Engineer: The target is a transcriptional regulator from Desulfovibrionaceae, possibly just one domain of it, and the binder is a 94-residue minibinder.

Target sequence: MSNSETDNPAPATPVSETFFQDRAKQFKALSNPHRLRIFMTLAGCLEPGCVMESDVDHYENCQREFSEQLQLAPSTVSHHFKELRNAGLVHMERQGKRVLVWIDADTVKALRSVLGG

Starting binder: GEETILSVRPRDADDPDRVAASLRIDREEELVRLHVYDGGTKREYAFNYDGTPADEGIPAKFRIDERLVRFLRRRSPLALARELRRLAKALVAR

Co-folded model of the target and the binder:
């Protein structure tokens, strides 16, 4: 079925229910101390507005480093990454043997605006 | 050939070869290569495996030791990513 919503222009910069829903989901994802620590570490590694590209081994080694630093099982670290991705805080895309990871600059700006920045 | 370890590029880059910073190992030439994209100009620096410049005129802030890269890749890939982000941030102009 064709979706007629695709014909309507989206608001350029809506302050809308979507904004509040997105931010609420993101803060809920960050309400876990381990996920907050992981996100802050990733924010130190990822420049907003840029995409970091690495091989799968590097990506897996990063997850292992988190597992060691936080004393968590690898499956637990993987779950936290998934929660951060589902919330839109971190994006990850696999292209063959390469992995792309990034944080949107607009997301960082939106999170700052909630806190008065 | 060259093995790209880690690279950072602007999200909106049109050219897939355009990177803010890219770290590569060239095992055939025994070099570590740093590609830097600064203000529309692609620059490439090469270092011997001991970290000394293979090219002349390389700024000290870009010097990279292959042994340190290999060590960080194994022991602290997050620290390696943080270094490349620092280079990318300096070059993406803020």
């Amino acid at each position: 079925m064709s979706n007629s919503e695709t014909d309507n222009p989206a608001p350029a910069t809506p302050v809308s229910e979507t904004f509040f829903q997105d931010r609420a989901k993101q803060f809920k994802a960050l309400s876990n101390p381990h996920r907050l620590r992981i996100f802050m570490t990733l924010a130190g590694c990822l420049e907003p507005g840029c995409v970091m590209e690495s091989d799968v081994d590097h990506y897996e080694n990063c997850q292992r480093e988190f597992s060691e630093q936080l004393q968590l099982a690898p499956s637990t670290v993987s779950h936290h990454f998934k929660e951060l991705r589902n919330a839109g805080l971190v994006h990850m895309e696999r292209q063959g043997k390469r992995v792309l990871v990034w944080i949107d600059a607009d997301t960082v700006k939106a999170l700052r605006s909630v806190l008065g920045g | 050939g060259e093995e790209t370890i880690l690279s950072v590029r602007p999200r909106d880059a049109d050219d897939p070869d355009r990177v803010a910073a890219s770290l590569r190992i060239d095992r055939e030439e025994e070099l570590v290569r740093l590609h830097v994209y600064d203000g529309g100009t692609k620059r490439e620096y090469a270092f011997n495996y001991d970290g000394t410049p293979a090219d002349e005129g390389i700024p000290a802030k870009f010097r990279i030791d292959e042994r340190l890269v290999r060590f960080l890749r194994r022991r602290s890939p997050l620290a390696l990513a943080r270094e490349l982000r620092r280079l990318a941030k300096a070059l993406v102009a803020r």

What is the site like?

Analyst: The target offers a strand running from Cys50 to Asp55, beside a helical surface that includes Cys45, His58, Asn61, Cys62 and Glu65. The binder's first strand pairs with that strand, while its second helix and the preceding loop cover the helical surface. All structures and outcomes here come from computation, not experiment.

Engineer: What do Pro77→Ala and Lys89→Arg do in the binder's second helix?

Analyst: Predicted binding is stronger, and this design becomes the baseline. Unlike proline, Ala77 has a backbone NH to donate, and it hydrogen-bonds to the target's His58 backbone. The preceding loop gains backbone hydrogen bonds to His58 and Asn61, and Arg89 forms a salt bridge with the target's Glu47, which lysine only touches. Either swap could be responsible.

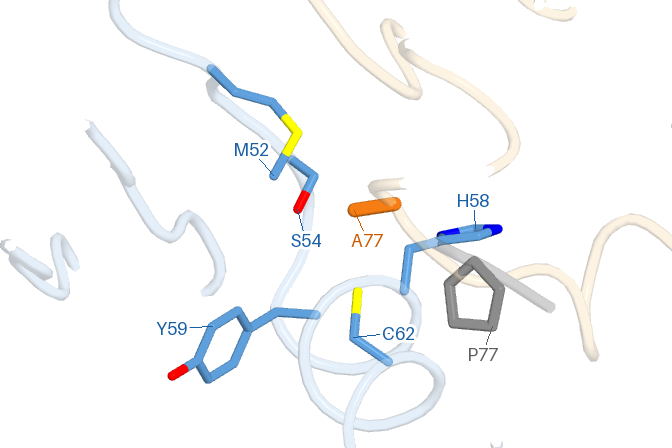
Pro77→Ala near the target's Met52, His58 and Cys62, with old side chains gray, new ones orange and target residues blue. In every panel, a dashed line is a polar contact in that particular model; some don't hold up in repeat predictions, and the text doesn't count them.

Engineer: And Arg11→Gln, in the loop after the first strand?

Analyst: This is a better predicted binder, and the new baseline. Gln11 keeps the backbone bond to the target's Gly49, gives up arginine's contacts with Val51 and Trp102, and hydrogen-bonds to Asp104. The shorter, neutral side chain may fit this edge more easily.

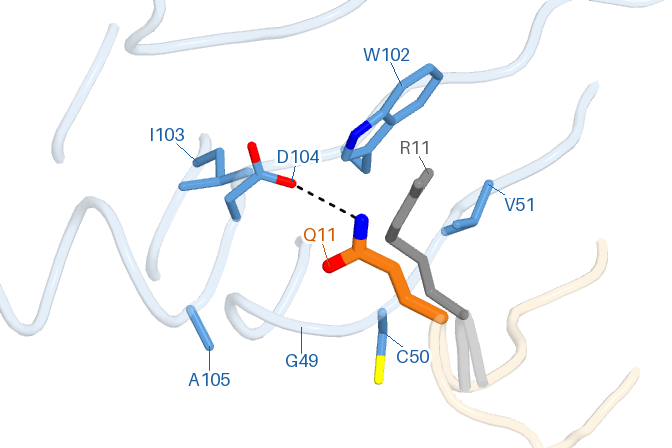
Arg11→Gln near the target's Gly49, Val51, Trp102 and Asp104.

Engineer: What about Thr4→Phe in the first strand, with Ala77→Ser and Ala81→Glu in the helix?

Analyst: Predicted binding is much weaker, so the baseline stays. Phe4 lies against the target's Arg98 without the earlier backbone bond, and Ser77 loses touch with Met52. Glu81 hydrogen-bonds to His58 but brings a charge up against the target's Cys45 and Met52. That may be costly, though the swaps can't be separated here.

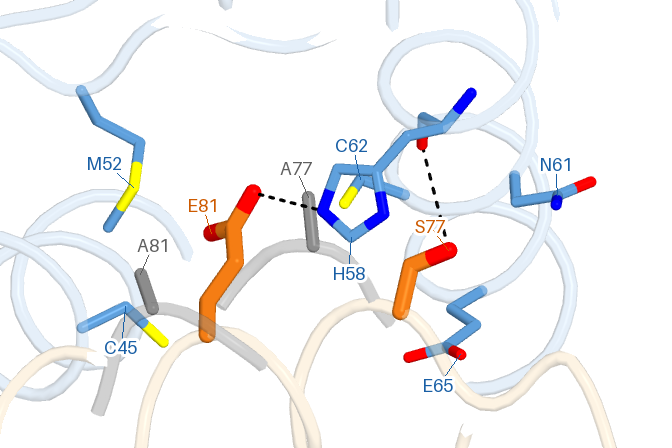
Ala77→Ser and Ala81→Glu near the target's Cys45, Met52 and His58.

Engineer: Next come Val8→Leu and Arg9→Thr in the first strand, with Asp38→His in the third.

Analyst: Predicted binding is improved, and all three join the baseline. Leu8 rests on the target's Met52, whereas valine also touches Cys50. Thr9 keeps the backbone pairing with Val51 but loses arginine's salt bridge to Glu53, and position 38 makes no lasting target contact either way. The contacts don't explain the gain.

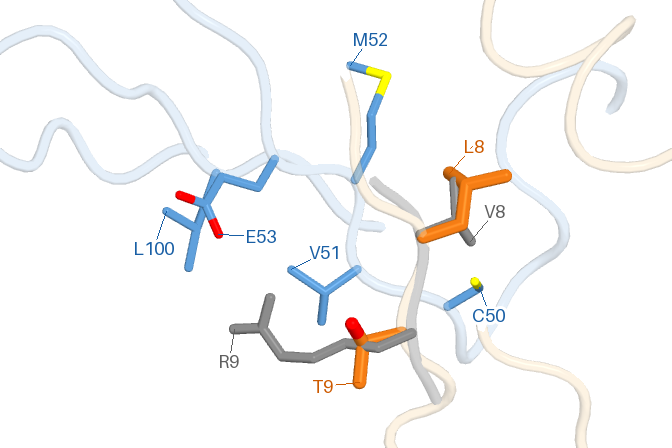
Val8→Leu and Arg9→Thr beside the target's Cys50, Val51, Met52 and Glu53.

Engineer: How does Leu8→Phe fare?

Analyst: It is a poorer predicted binder. Phenylalanine only grazes the target's Cys50, Val51 and Met52, so the rigid ring seems unable to settle against Met52 as leucine does.

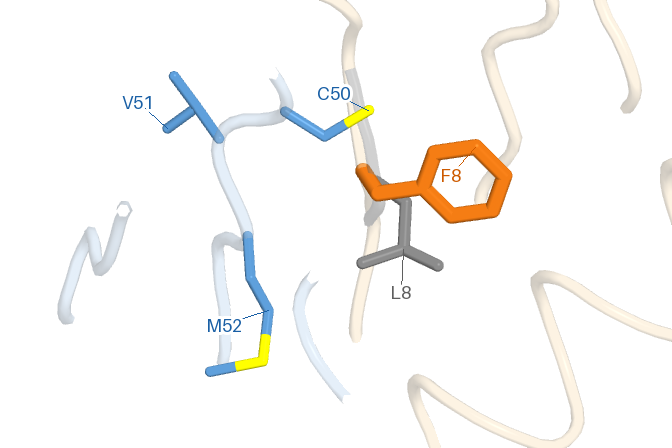
Leu8→Phe beside the target's Cys50, Val51 and Met52.

Engineer: And Leu8→His?

Analyst: Predicted binding is reduced. Histidine meets the target's Cys50 instead of Met52, and a polar ring is probably a poor substitute for that hydrophobic contact.

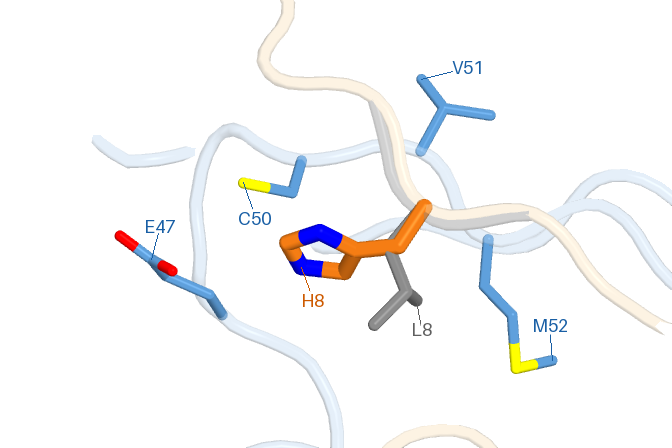
Leu8→His near the target's Glu47, Cys50 and Met52.

Engineer: What about Leu8→Met?

Analyst: Predicted binding is weaker, so Leu8 stays. Methionine still touches the target's Met52, and the contacts alone don't account for the loss. Leucine's branched, less flexible shape may fit better.

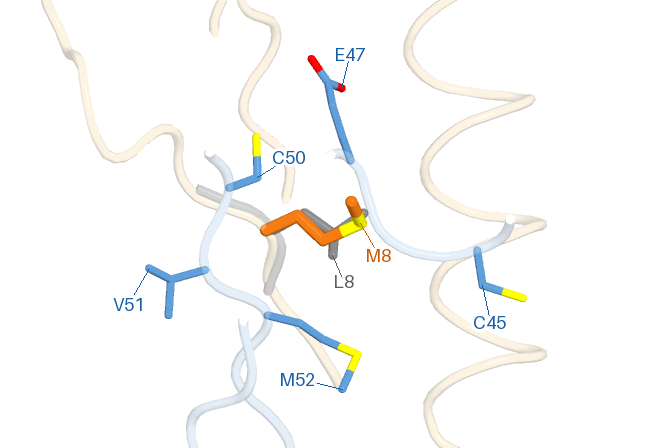
Leu8→Met near the target's Cys45, Cys50 and Met52.

Engineer: Take Thr4→Val, Ile5→Arg and Gln11→Met together.

Analyst: That design is a far poorer predicted binder. Val4 trades the backbone bond with the target's Arg98 for contact with His58. Arg5, replacing a barely engaged isoleucine, takes over that bond and forms a salt bridge with Glu53, but puts its positive charge near Arg98. Met11 adds contacts with Cys50 and Trp102. Charge repulsion may contribute, but no swap is isolated.

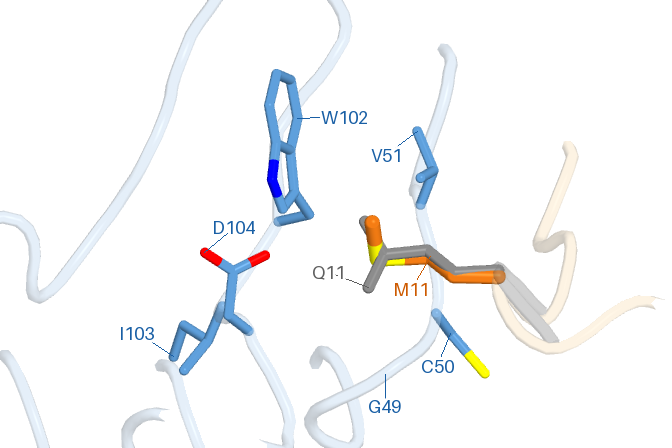
Gln11→Met near the target's Gly49, Cys50, Val51 and Trp102.

Engineer: What does Leu80→Ile do in the helix?

Analyst: Predicted binding is essentially unchanged, and the baseline keeps leucine. Both side chains lean on the target's His58, which appears to accept either shape.

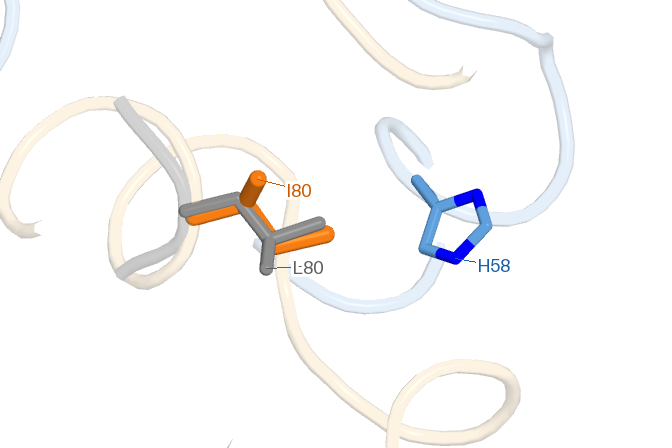
Leu80→Ile beside the target's His58.

Engineer: And Arg73→Lys in the loop before the helix, with Ala77→Phe?

Analyst: The pair makes predicted binding weaker. Lys73 preserves the backbone bond to the target's Asn61. Phe77 keeps its bond to His58 and reaches further, to Leu42, Leu46, Tyr59 and Cys62, but the binder's Leu78 loses Leu46 and its Arg82 loses Cys45. The ring may be crowding its neighbours, though the lysine could also matter.

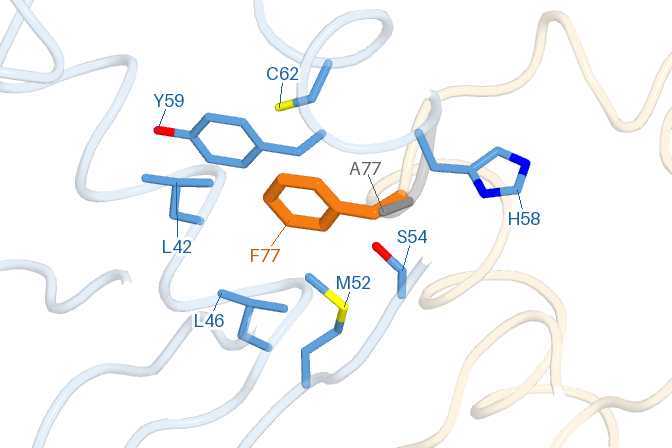
Ala77→Phe among the target's Leu42, Leu46, Met52, His58, Tyr59 and Cys62.

Engineer: How about Arg73→Leu, Ala77→Val and Ala81→Phe?

Analyst: Predicted binding is sharply reduced, with no reliable placement of the binder from which to read new contacts. In the baseline, Arg73 bonds to the target's Asn61, Ala77 sits against Met52 and His58, and Ala81 skims Cys45 and Met52. Enlarging both alanines plausibly holds the helix off the target.

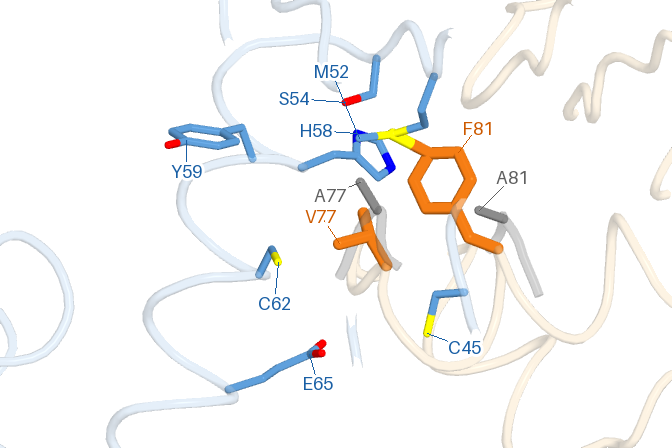
Ala77→Val and Ala81→Phe near the target's Cys45, Met52 and His58.

Engineer: What happens with Pro10→Ala in the first strand and Arg85→Leu in the helix?

Analyst: Predicted binding is much weaker. Position 10 only brushes the target's Gly49 and Cys50 in either form. Arg85 hydrogen-bonds to the target's Gly44 backbone and lies along Glu47, while leucine loses both and just grazes Cys45. That is the likelier cause, although losing proline's rigidity could count too.

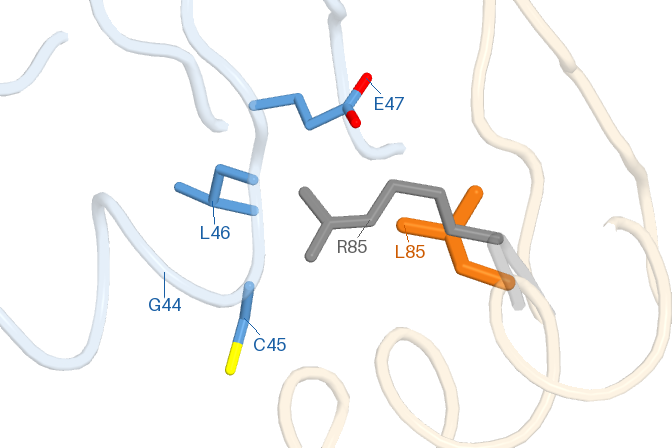
Arg85→Leu near the target's Gly44, Cys45 and Glu47.

Engineer: And Ala77→Ser by itself?

Analyst: Predicted binding is about the same, and alanine stays. Serine keeps the backbone bond to the target's His58 and the contacts with His58 and Met52. This suggests that the earlier large loss owes more to Thr4→Phe or Ala81→Glu, though the baseline has changed since.

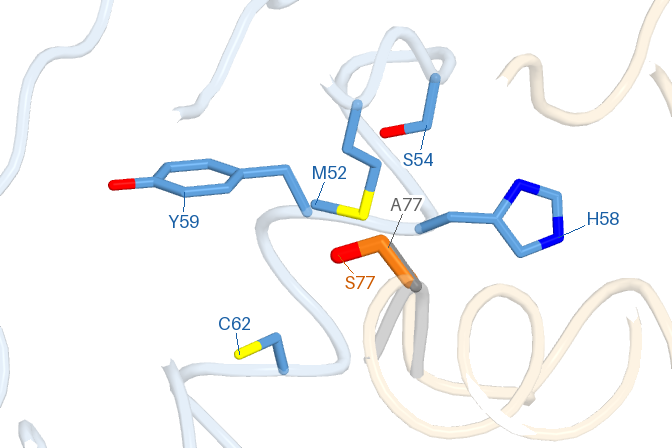
Ala77→Ser near the target's Met52, His58 and Cys62.

Engineer: Next is Leu6→Arg in the first strand, with Ser76→Thr just before the helix.

Analyst: This is a much poorer predicted binder, and its position on the target is uncertain. Baseline Leu6 covers the target's Met52 and Ser54, while Ser76 nestles against Asn61 and Cys62 and hydrogen-bonds to Glu65. A charge beside Met52 or an extra methyl in that snug spot could each be disruptive.

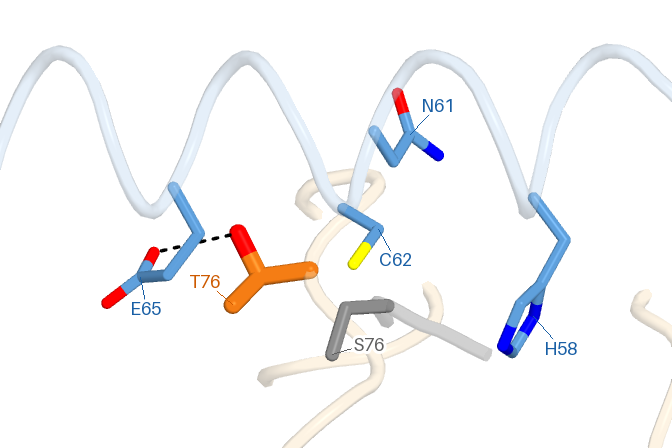
Ser76→Thr near the target's Asn61, Cys62 and Glu65.

Engineer: What about Glu3→Arg and Thr4→Pro, near the N-terminus?

Analyst: They leave predicted binding about level, and neither is kept. Glu3 sits near the target's negative Asp55, and Arg3 lies against its positive Arg98, so one like-charge pairing replaces another. Pro4 retains the backbone bond to Arg98. The binder's Ser76 loses its bond to Glu65 with no evident net cost.

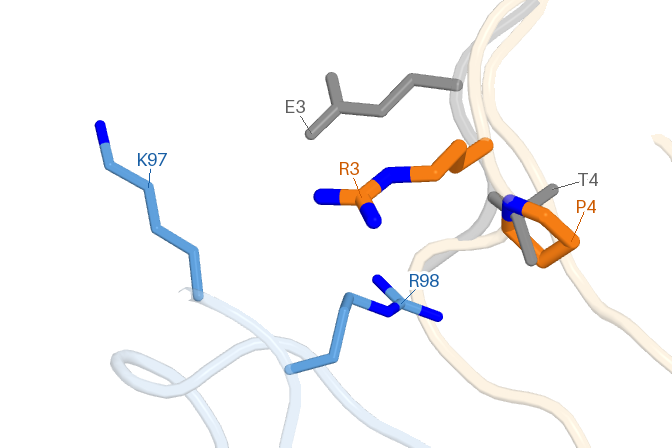
Glu3→Arg and Thr4→Pro near the target's Lys97 and Arg98.

Engineer: And Arg74→Gln in the loop?

Analyst: Predicted binding is practically unchanged, so Arg74 remains. Gln74 keeps the backbone bond to the target's Arg64 but loses the one to Asn61. This position works through its main chain, which may be why the side chain matters little.

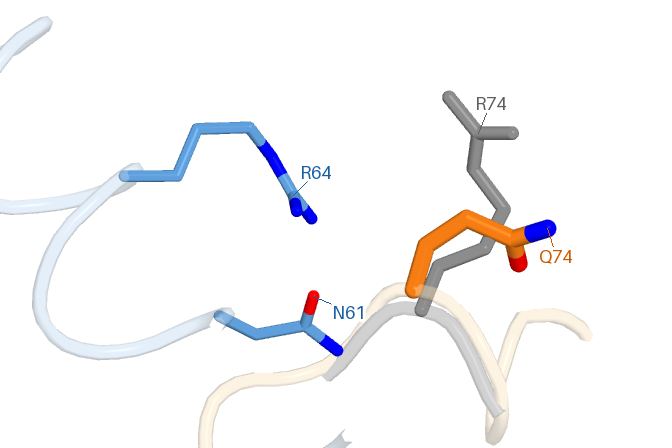
Arg74→Gln near the target's Asn61 and Arg64.

Engineer: How do Pro10→Leu, Arg73→His and Ser76→Gln fare?

Analyst: Predicted binding is greatly reduced. Leu10 gains contact with the target's Cys50, but His73 loses the bond to Asn61, and Gln76 merely touches Glu65, losing serine's hydrogen bond and its fit against Asn61 and Cys62. The binder's Leu72, Ala77 and Leu80 also lose interactions with His58. The loop swaps probably unseat this region.

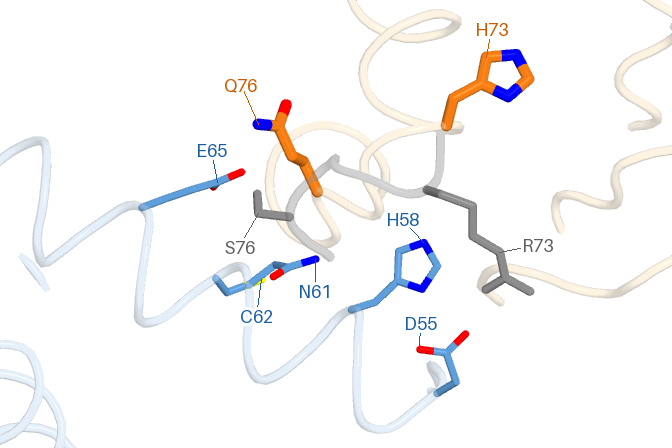
Arg73→His and Ser76→Gln near the target's His58, Asn61 and Glu65.

Engineer: And Leu6→Ala with Leu78→Gln and Leu80→Phe?

Analyst: Predicted binding is far weaker, and no dependable bound arrangement emerges. Baseline Leu78 fills a hydrophobic patch made of the target's Leu42, Cys45, Leu46, Met52, Cys62 and Phe66, where polar glutamine should fit badly. Alanine would also cover less of Met52 than Leu6 does, and Phe80 would add bulk by His58, so all three may contribute.

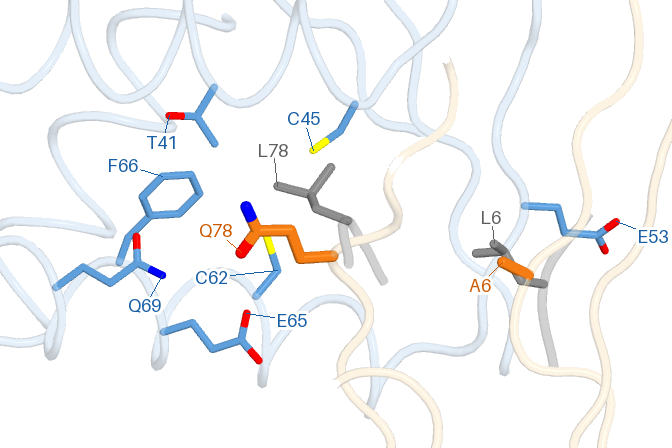
Leu6→Ala and Leu78→Gln with the target's Cys45, Glu53, Cys62 and Phe66.

Engineer: Which design is best overall?

Analyst: The baseline carrying Val8→Leu, Arg9→Thr, Arg11→Gln, Asp38→His, Pro77→Ala and Lys89→Arg. It is a far better predicted binder than the start, and its interface is modelled with confidence.

Final binder: GEETILSLTPQDADDPDRVAASLRIDREEELVRLHVYHGGTKREYAFNYDGTPADEGIPAKFRIDERLVRFLRRRSALALARELRRLARALVAR

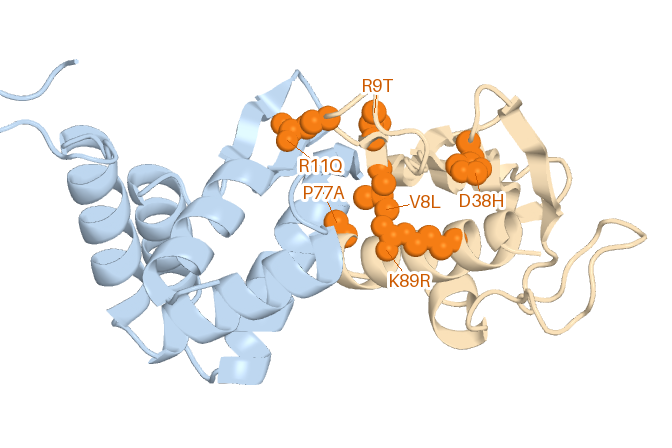
The final complex, with the target pale blue, the binder pale orange and side chains that differ from the start as orange spheres.

Engineer: So what does this target want from a binder?

Analyst: The predictions favor backbone pairing alongside a hydrophobic core. Binder positions 7, 9 and 11 pair with the target's Glu53, Val51 and Gly49, with glutamine preferred over arginine at 11. Leu6 and Leu8 cover the target's Met52, and Leu78 fills the patch beside it. At 8, leucine does better than phenylalanine, histidine or methionine.

The binder's loop from 72 to 75 offers its backbone to the target's His58, Asn61 and Arg64. Next to it, the predictions favor small residues: serine at 76, alanine or serine at 77, and alanine at 81. Position 80 takes leucine or isoleucine, and arginines at 85 and 89 suit the target's rim around Gly44 and Glu47.

They argue against bulk at 76, 77 and 81, polar or charged replacements for Leu6 and Leu78, and a hydrophobic residue at 85, though these warnings all come from combined swaps.